The target is a histidine kinase.

Target sequence: MKEAEDKCQQELVALKKEFEEFVYIVSHDIKSPMRAISNITTWIEEDLGAVENQEVLANLSLLKNRVNRMENMMNGLLELSRVDRVELEFYEVNISKMMANSIALLEPNSNVEFTLNTTLINENCLTLGAKLQKVILSVLDNAVRFHDKENRKVGVEVVETESDYEIKVSDNGPGIPEQVASKIFSIFYTVNSKDVVDTTGAGLAISCKIMKLVGGKIKYSAGINNGSIFTLIWPKIIILKN

Starting binder: SRLIVLLREVIVELERIIRIAESYGEDEYTVMPKDLPQEIIDIIREIIVLLREVIAELRAEGGEDADRLFDRRR

A model of the two together, with the target as the first chain:
Amino acid sequence: MKEAEDKCQQELVALKKEFEEFVYIVSHDIKSPMRAISNITTWIEEDLGAVENQEVLANLSLLKNRVNRMENMMNGLLELSRVDRVELEFYEVNISKMMANSIALLEPNSNVEFTLNTTLINENCLTLGAKLQKVILSVLDNAVRFHDKENRKVGVEVVETESDYEIKVSDNGPGIPEQVASKIFSIFYTVNSKDVVDTTGAGLAISCKIMKLVGGKIKYSAGINNGSIFTLIWPKIIILKN
Amino acid sequence: SRLIVLLREVIVELERIIRIAESYGEDEYTVMPKDLPQEIIDIIREIIVLLREVIAELRAEGGEDADRLFDRRR
Repeated sequence: MKEAEDKCQQELVALKKEFEEFVYIVSHDIKSPMRAISNITTWIEEDLGAVENQEVLANLSLLKNRVNRMENMMNGLLELSRVDRVELEFYEVNISKMMANSIALLEPNSNVEFTLNTTLINENCLTLGAKLQKVILSVLDNAVRFHDKENRKVGVEVVETESDYEIKVSDNGPGIPEQVASKIFSIFYTVNSKDVVDTTGAGLAISCKIMKLVGGKIKYSAGINNGSIFTLIWPKIIILKN
Repeated sequence: SRLIVLLREVIVELERIIRIAESYGEDEYTVMPKDLPQEIIDIIREIIVLLREVIAELRAEGGEDADRLFDRRR
């Protein structure tokens, strides 16, 4: 048993190193050709002066869009690679206060009505507070950004089970088509919208990795009137493995 | 043309990066999200397609139009 556990742990360390190597190599090596594309497209656009060749200009616009998408994905991938190395400090978190503070960060610059309902026996939890707040803010930010109604509503509900805090964030936005719902946690899907600007591009993907790190889960479901529901299952006890 | 040469050099470098990403695409032995290397490859391939379309358009512009894209002197 101990020999099998040691061999398994050595394999996990090697696989983790392979992921980090992949992230480093790709993010580093992609910079030069992306910079070259940006320079060449600018050069072509400047030499055209007047807009005489619309097909070239359209293809240059698409190239810039794809370069920006790739840069955003590489930045998000670097952040993903660091999830299990940074902000791993345990401290006592008041769950209701964290939810309220997270809402307060978003509310002043939105046309969104927030509600918060908590049903908790244990208001305080010794946990990875920075990670929990990151996930909460990412899910709330998505609910605020992706909207199609003047009367915007976001609800936060927190309930406690024996082993977990269950946090539901619901909105009355446009929702997510069922055929792509499994892809919303991929780093590359969240940066692919040409009609919506997402400055991080990776919030749900990073949140998904945080939830795996802590042994929890993040789930999507369709809400009432085409909205979205994100459900976070956050364990009360977190054991980090080296 | 010089511009077409530069664009082809970018394509060669992007193809090298695709090969690097493909080397990490083994299923059962990786901790990466299952589709991560392929999703990176797919975006790079979209960029290569667009670069090839720009090259093709520059060649179709041949004579006077291609000269205007290169020549900043009158």

Every structure and binding effect described here is computed, and none is measured.

## Candidate 1: Tyr29Arg and Ile47Leu

We begin with two binder substitutions, Tyr29Arg and Ile47Leu. Loop residue Tyr29 grazes the target's Leu15 and Glu18, while Ile47, in helix 2, rests against target Met34 and Arg66.

The result is a predicted loss, so the starting design remains the incumbent, our best so far. Arg29 finds no lasting partner and Leu47 keeps the same ones, which leaves the cause unclear.

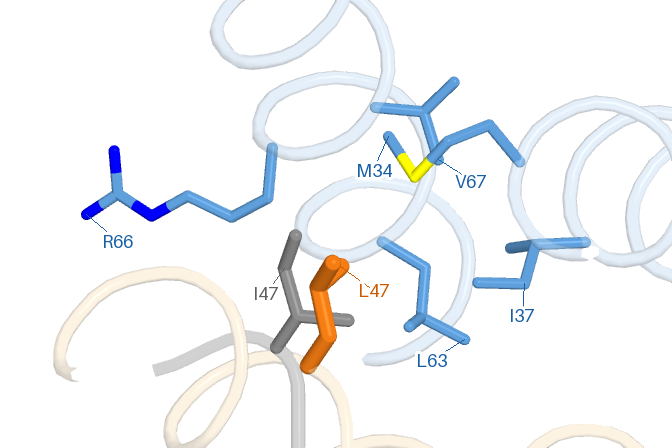
Ile47Leu near target Met34 and Arg66, with the old side chain gray, the new one orange and target residues blue. In every panel, a dashed line is a polar contact in that particular model; a bond that most other predictions lack is treated as absent in the text.

## Candidate 2: Arg72Val

Arg72Val replaces a helix 3 arginine that has no stable contact with the target.

Predicted binding is essentially unchanged. Valine makes no stable contact either, which probably explains why.

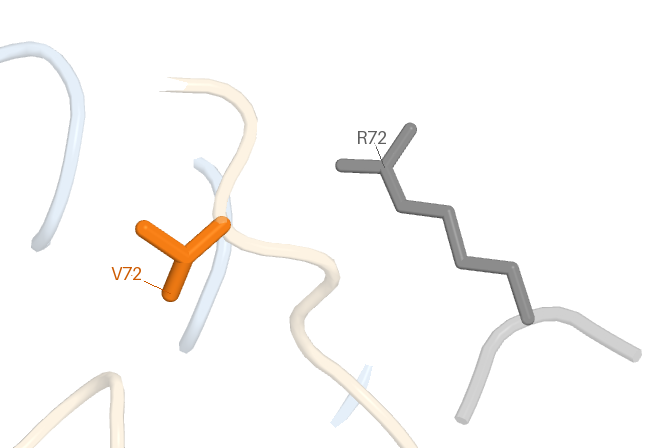
Arg72Val, with the old binder overlaid on the new pose and no target residue near enough to draw.

## Candidate 3: Pro37Leu

Early in helix 2, Pro37 lies against target Phe22. Here we try Pro37Leu.

This gives a predicted loss. Leucine still reaches Phe22, and helix 3 picks up target Trp43, but binder Leu36 and Ile40 lose target Phe22 and Val26, respectively. Proline may help position its neighbours.

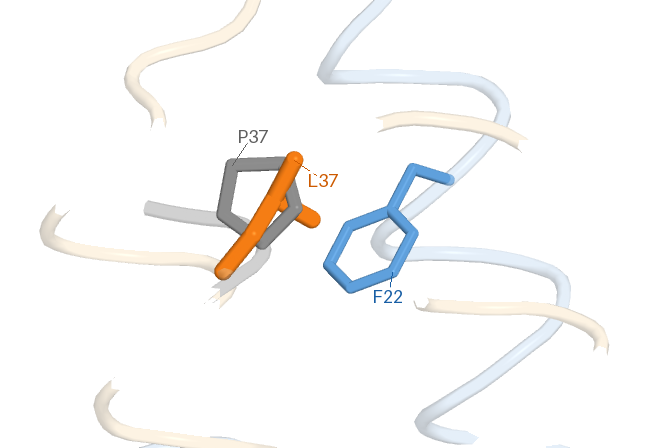
Pro37Leu beside target Phe22.

## Candidate 4: Val31Ile

Val31Ile enlarges a binder loop residue that touches target Leu15.

We see neither a predicted gain nor a loss. Isoleucine meets the same leucine, so its extra carbon seems to add little.

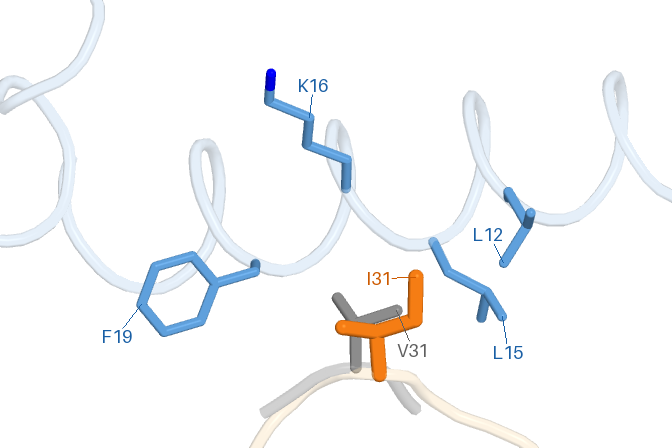
Val31Ile with target Leu12, Leu15, Lys16 and Phe19.

## Candidate 5: Leu3Trp and Met32Val

Leu3Trp alters a helix 1 contact with target Trp43 and Ile44, and Met32Val shortens a loop residue lying on target Phe19 and Phe22.

The prediction stays level, and neither is kept. Trp3 retains both partners, while Val32 trades Phe19 for target Glu18. Both substitutions may be tolerated, or their effects may cancel.

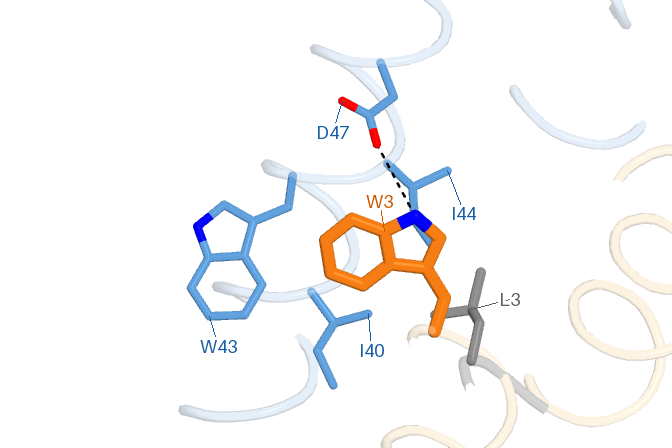
Leu3Trp near target Trp43 and Ile44.

## Candidate 6: Glu39Pro

Near the start of helix 2, Glu39 sits against target Phe188. What does Glu39Pro do?

It brings a predicted gain and becomes the incumbent. Pro39 keeps Phe188 and adds target Asn192. The binder's loop gains contacts, including a backbone hydrogen bond from Val31 to target Glu18, although binder Leu36 and Ile40 shed some packing. Proline often suits a helix's first turn, and its nonpolar ring plausibly fits an aromatic neighbour better than a charge does.

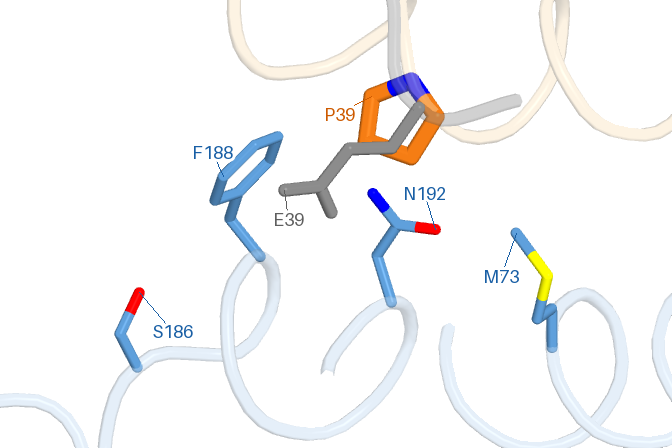
Glu39Pro with target Met73, Phe188 and Asn192.

## Candidate 7: Tyr29Met and Ile47Ala

With Pro39 in place, we try Tyr29Met and Ile47Ala. The loop tyrosine only brushes target Glu18, while the isoleucine contacts target Met34 and Arg66.

The predicted loss is large. The binder cannot be placed reliably, so we have no new contacts to read. Alanine may leave a hollow in helix 2's binding face, but we cannot separate the two substitutions.

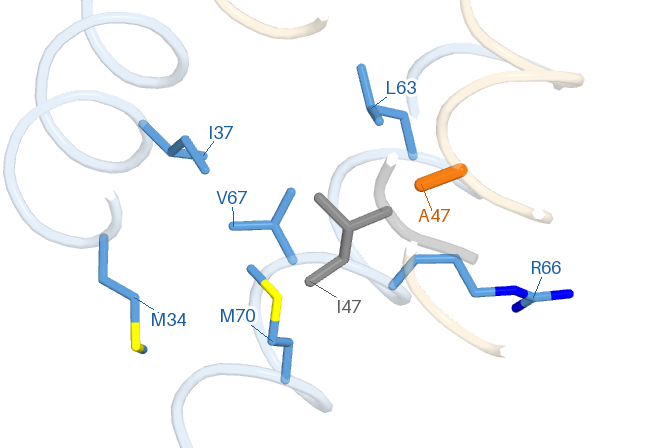
Ile47Ala with target Met34, Leu63, Arg66 and Val67.

## Candidate 8: Leu14Ile and Pro33Tyr

Leu14Ile changes a helix 1 residue resting on the target's Pro33. Pro33Tyr replaces the binder's own Pro33, a loop residue that skims target Leu15.

Together they produce a large predicted loss. Ile14 adds target Met34 and Tyr33 reaches target Phe19, yet the binder's loop loses packing against target Ala14 and Glu18. Removing proline may reshape the loop, or isoleucine's branching near the backbone may fit the helix poorly.

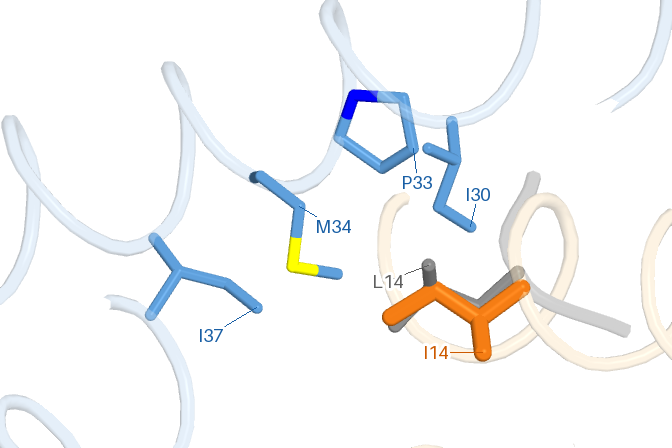
Leu14Ile among target Ile30, Pro33, Met34 and Ile37.

## Candidate 9: Arg73His

Arg73His swaps a helix 3 residue that has no settled partner on the target.

Predicted binding holds about even, and the incumbent stays. His73 now leans on target Trp43, while binder Pro39 loses target Asn192, perhaps an even trade.

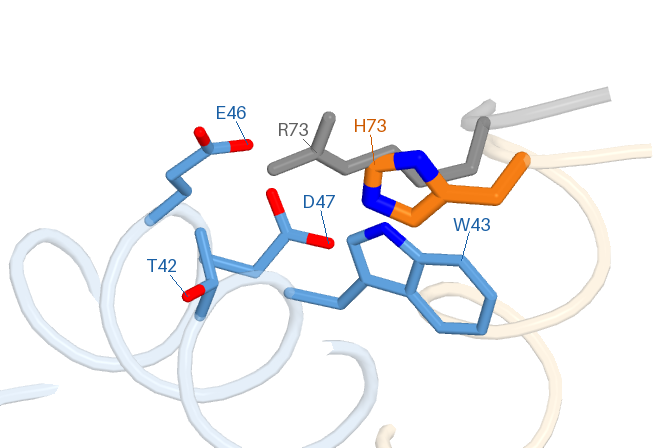
Arg73His near target Trp43 and Asp47.

## Candidate 10: Leu69Ile and Arg73His

Arg73His returns alongside Leu69Ile, also in helix 3. Leu69 touches target Asp47 and Leu48, whereas Arg73 has no regular contact.

The pair delivers a predicted gain, and both enter the incumbent. Ile69 keeps those partners and adds target Trp43 and Ile44. His73 meets Trp43 and hydrogen-bonds to Asp47. Since histidine alone changes little, isoleucine probably matters, either by covering this hydrophobic patch or by helping to seat the histidine.

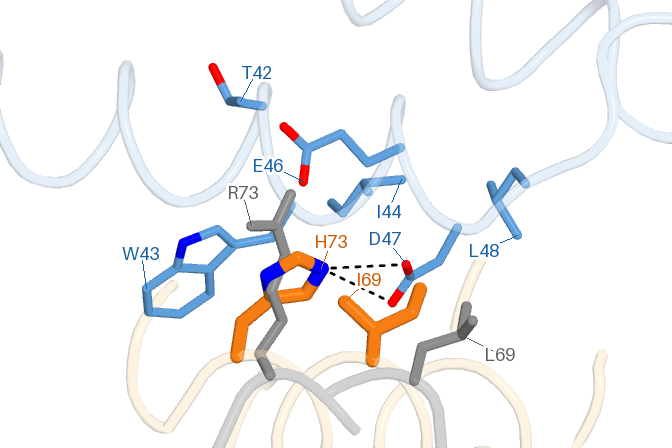
Leu69Ile and Arg73His with target Trp43, Ile44, Asp47 and Leu48.

## Candidate 11: Val10Ala and Pro33Ala

Val10Ala trims a helix 1 residue touching target Pro33 and Ile37. Pro33Ala replaces the binder's loop proline, at the edge of target Leu15.

A predicted loss follows. Ala10 retains only Ile37, Ala33 still just grazes Leu15, and binder Val31 loses its packing and hydrogen bond. As with Pro33Tyr, the loop may miss proline's rigidity, though both candidates carry a second substitution.

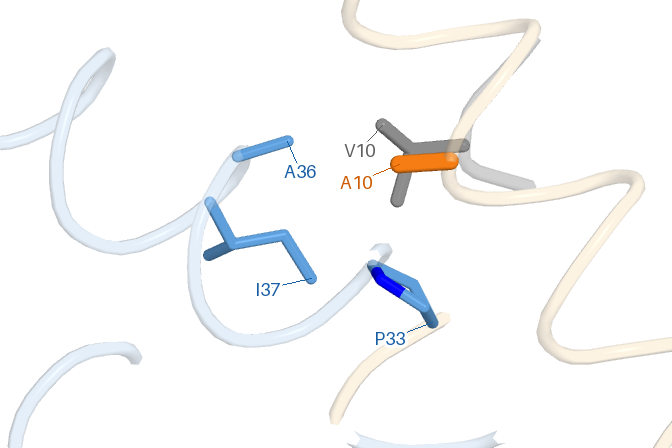
Val10Ala beside target Pro33, Ala36 and Ile37.

## Candidate 12: Tyr24Asn and Pro39Leu

Now consider Tyr24Asn with Pro39Leu. The loop tyrosine lies across target Glu18 and Phe22, and the helix 2 proline meets target Phe188.

This candidate shows a predicted loss. Asn24 keeps only Phe22, while Leu39 leaves Phe188 for target Met73, Val191 and Asn192. Losing either the broad aromatic ring or proline's backbone constraint could be responsible.

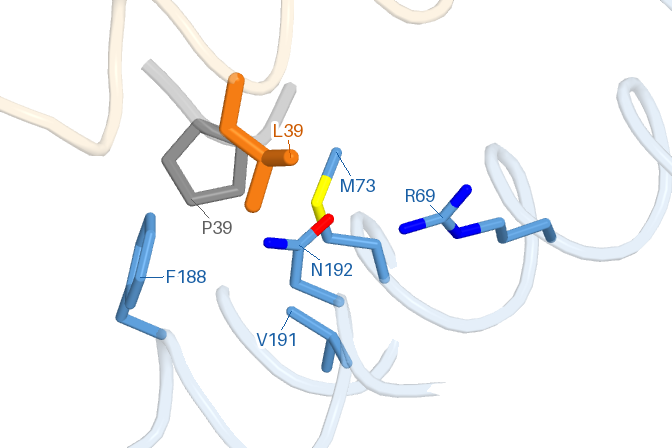
Pro39Leu with target Met73, Phe188, Val191 and Asn192.

## Candidate 13: Val10Ile

Val10Ile adds bulk where helix 1 meets target Pro33 and Ile37.

The prediction hardly moves. Ile10 keeps Ile37 and exchanges Pro33 for target Ala36, apparently shifting the packing without improving it.

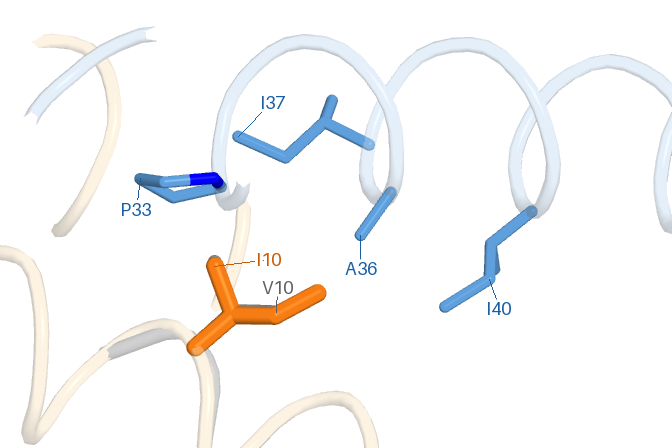
Val10Ile near target Pro33, Ala36 and Ile37.

## Candidate 14: Ile43Thr

Ile43Thr puts a smaller, polar residue where helix 2 contacts target Arg66, Met70 and Met73.

The outcome is a predicted tie, so isoleucine stays. Thr43 holds both methionines and meets target Arg69 instead of Arg66. Its methyl group may preserve enough packing at a site bordered by charges.

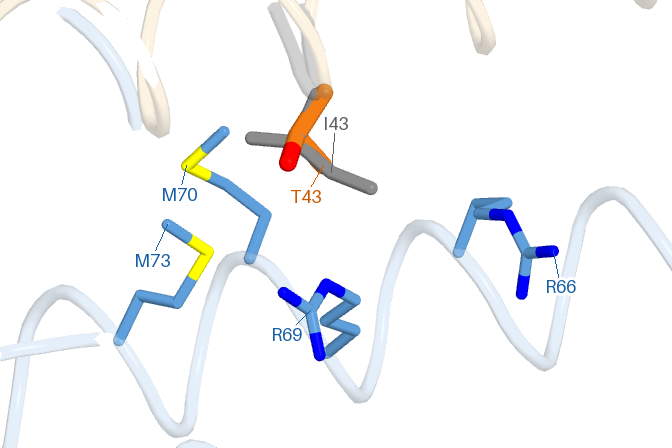
Ile43Thr among target Arg66, Arg69, Met70 and Met73.

## Candidate 15: Ala21Val and Thr30Ser

Ala21Val enlarges a helix 1 residue that scarcely reaches target Phe22. Thr30Ser trims a loop residue that both rests against and hydrogen-bonds to target Glu18.

Predicted binding is much the same, and neither carries forward. Val21 now sits against Phe22, while Ser30 keeps the hydrogen bond but loses the packing. These effects may offset each other.

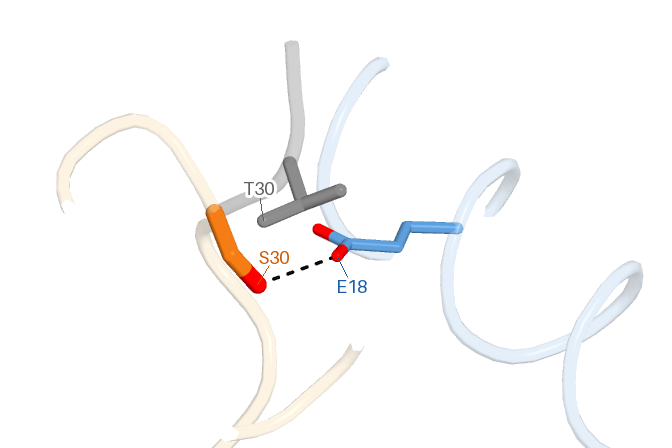
Thr30Ser beside target Glu18.

## Candidate 16: Arg72His

In the incumbent's helix 3, Arg72 now touches target Asp47 and forms a salt bridge with it. We try Arg72His.

No clear predicted gain or loss emerges. His72 stays against Asp47 and hydrogen-bonds to it, which may compensate for the salt bridge.

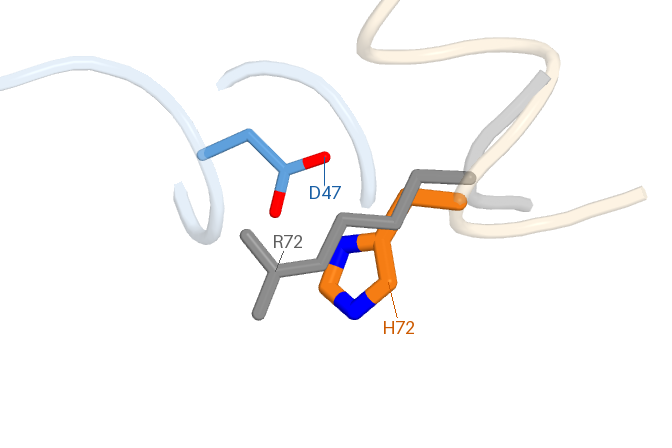
Arg72His next to target Asp47.

## Candidate 17: Ile43Ala and Val54Ala

Ile43Ala and Val54Ala both shorten helix 2 side chains. Ile43 contacts target Arg66, Met70 and Met73, and Val54 contacts target Leu60.

We get a large predicted loss, with no trustworthy bound arrangement. Threonine is tolerated at position 43, so alanine may be too small there, Val54 may be important, or the two removals may add up.

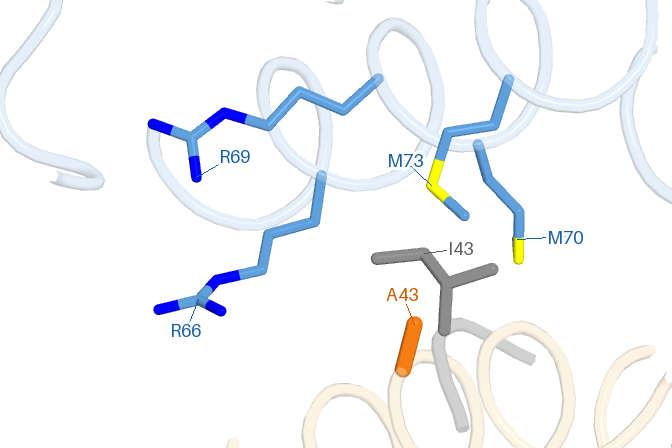
Ile43Ala with target Arg66, Arg69, Met70 and Met73.

## What the predictions favor

The best design overall carries Glu39Pro, Leu69Ile and Arg73His, a predicted gain over the start with a confidently modelled interface.

Final binder: SRLIVLLREVIVELERIIRIAESYGEDEYTVMPKDLPQPIIDIIREIIVLLREVIAELRAEGGEDADRIFDRHR

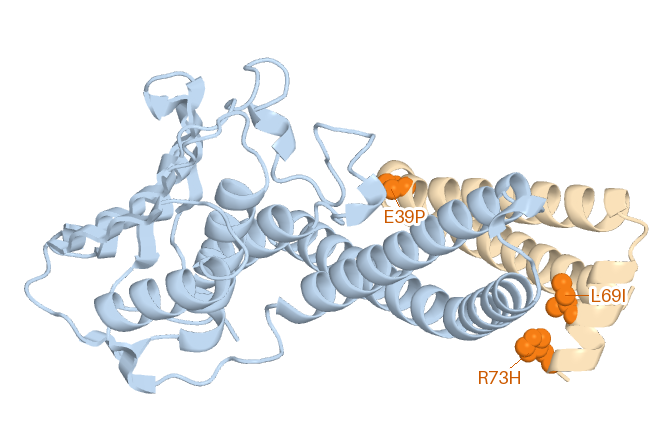
The final complex, with the target pale blue, the binder pale orange, and Glu39Pro, Leu69Ile and Arg73His as orange spheres.

The predictions favor a long hydrophobic face. Binder Leu3, Leu7, Val10, Leu14 and Ile17 follow the target from Ile30 to Ile44. Binder Ile40, Ile43, Ile44, Ile47, Leu50, Leu51 and Val54 cover the target from Leu60 to Leu77. Alongside, binder Arg16 and Glu46 form salt bridges with target Asp29 and Arg66, though no candidate tests them.

They also favor proline at binder positions 37 and 39, beside target Phe22 and Phe188, and isoleucine at 69 paired with histidine at 73, around target Trp43 and Asp47. Modest substitutions at binder positions 10, 31, 43 and 72 appear tolerated.

What they disfavor is cutting the hydrophobic face back to alanine, reshaping binder Leu14 or Ile47, and replacing the loop's Tyr24, Tyr29 or Pro33. Those cautions all come from paired substitutions, so each position's share remains uncertain.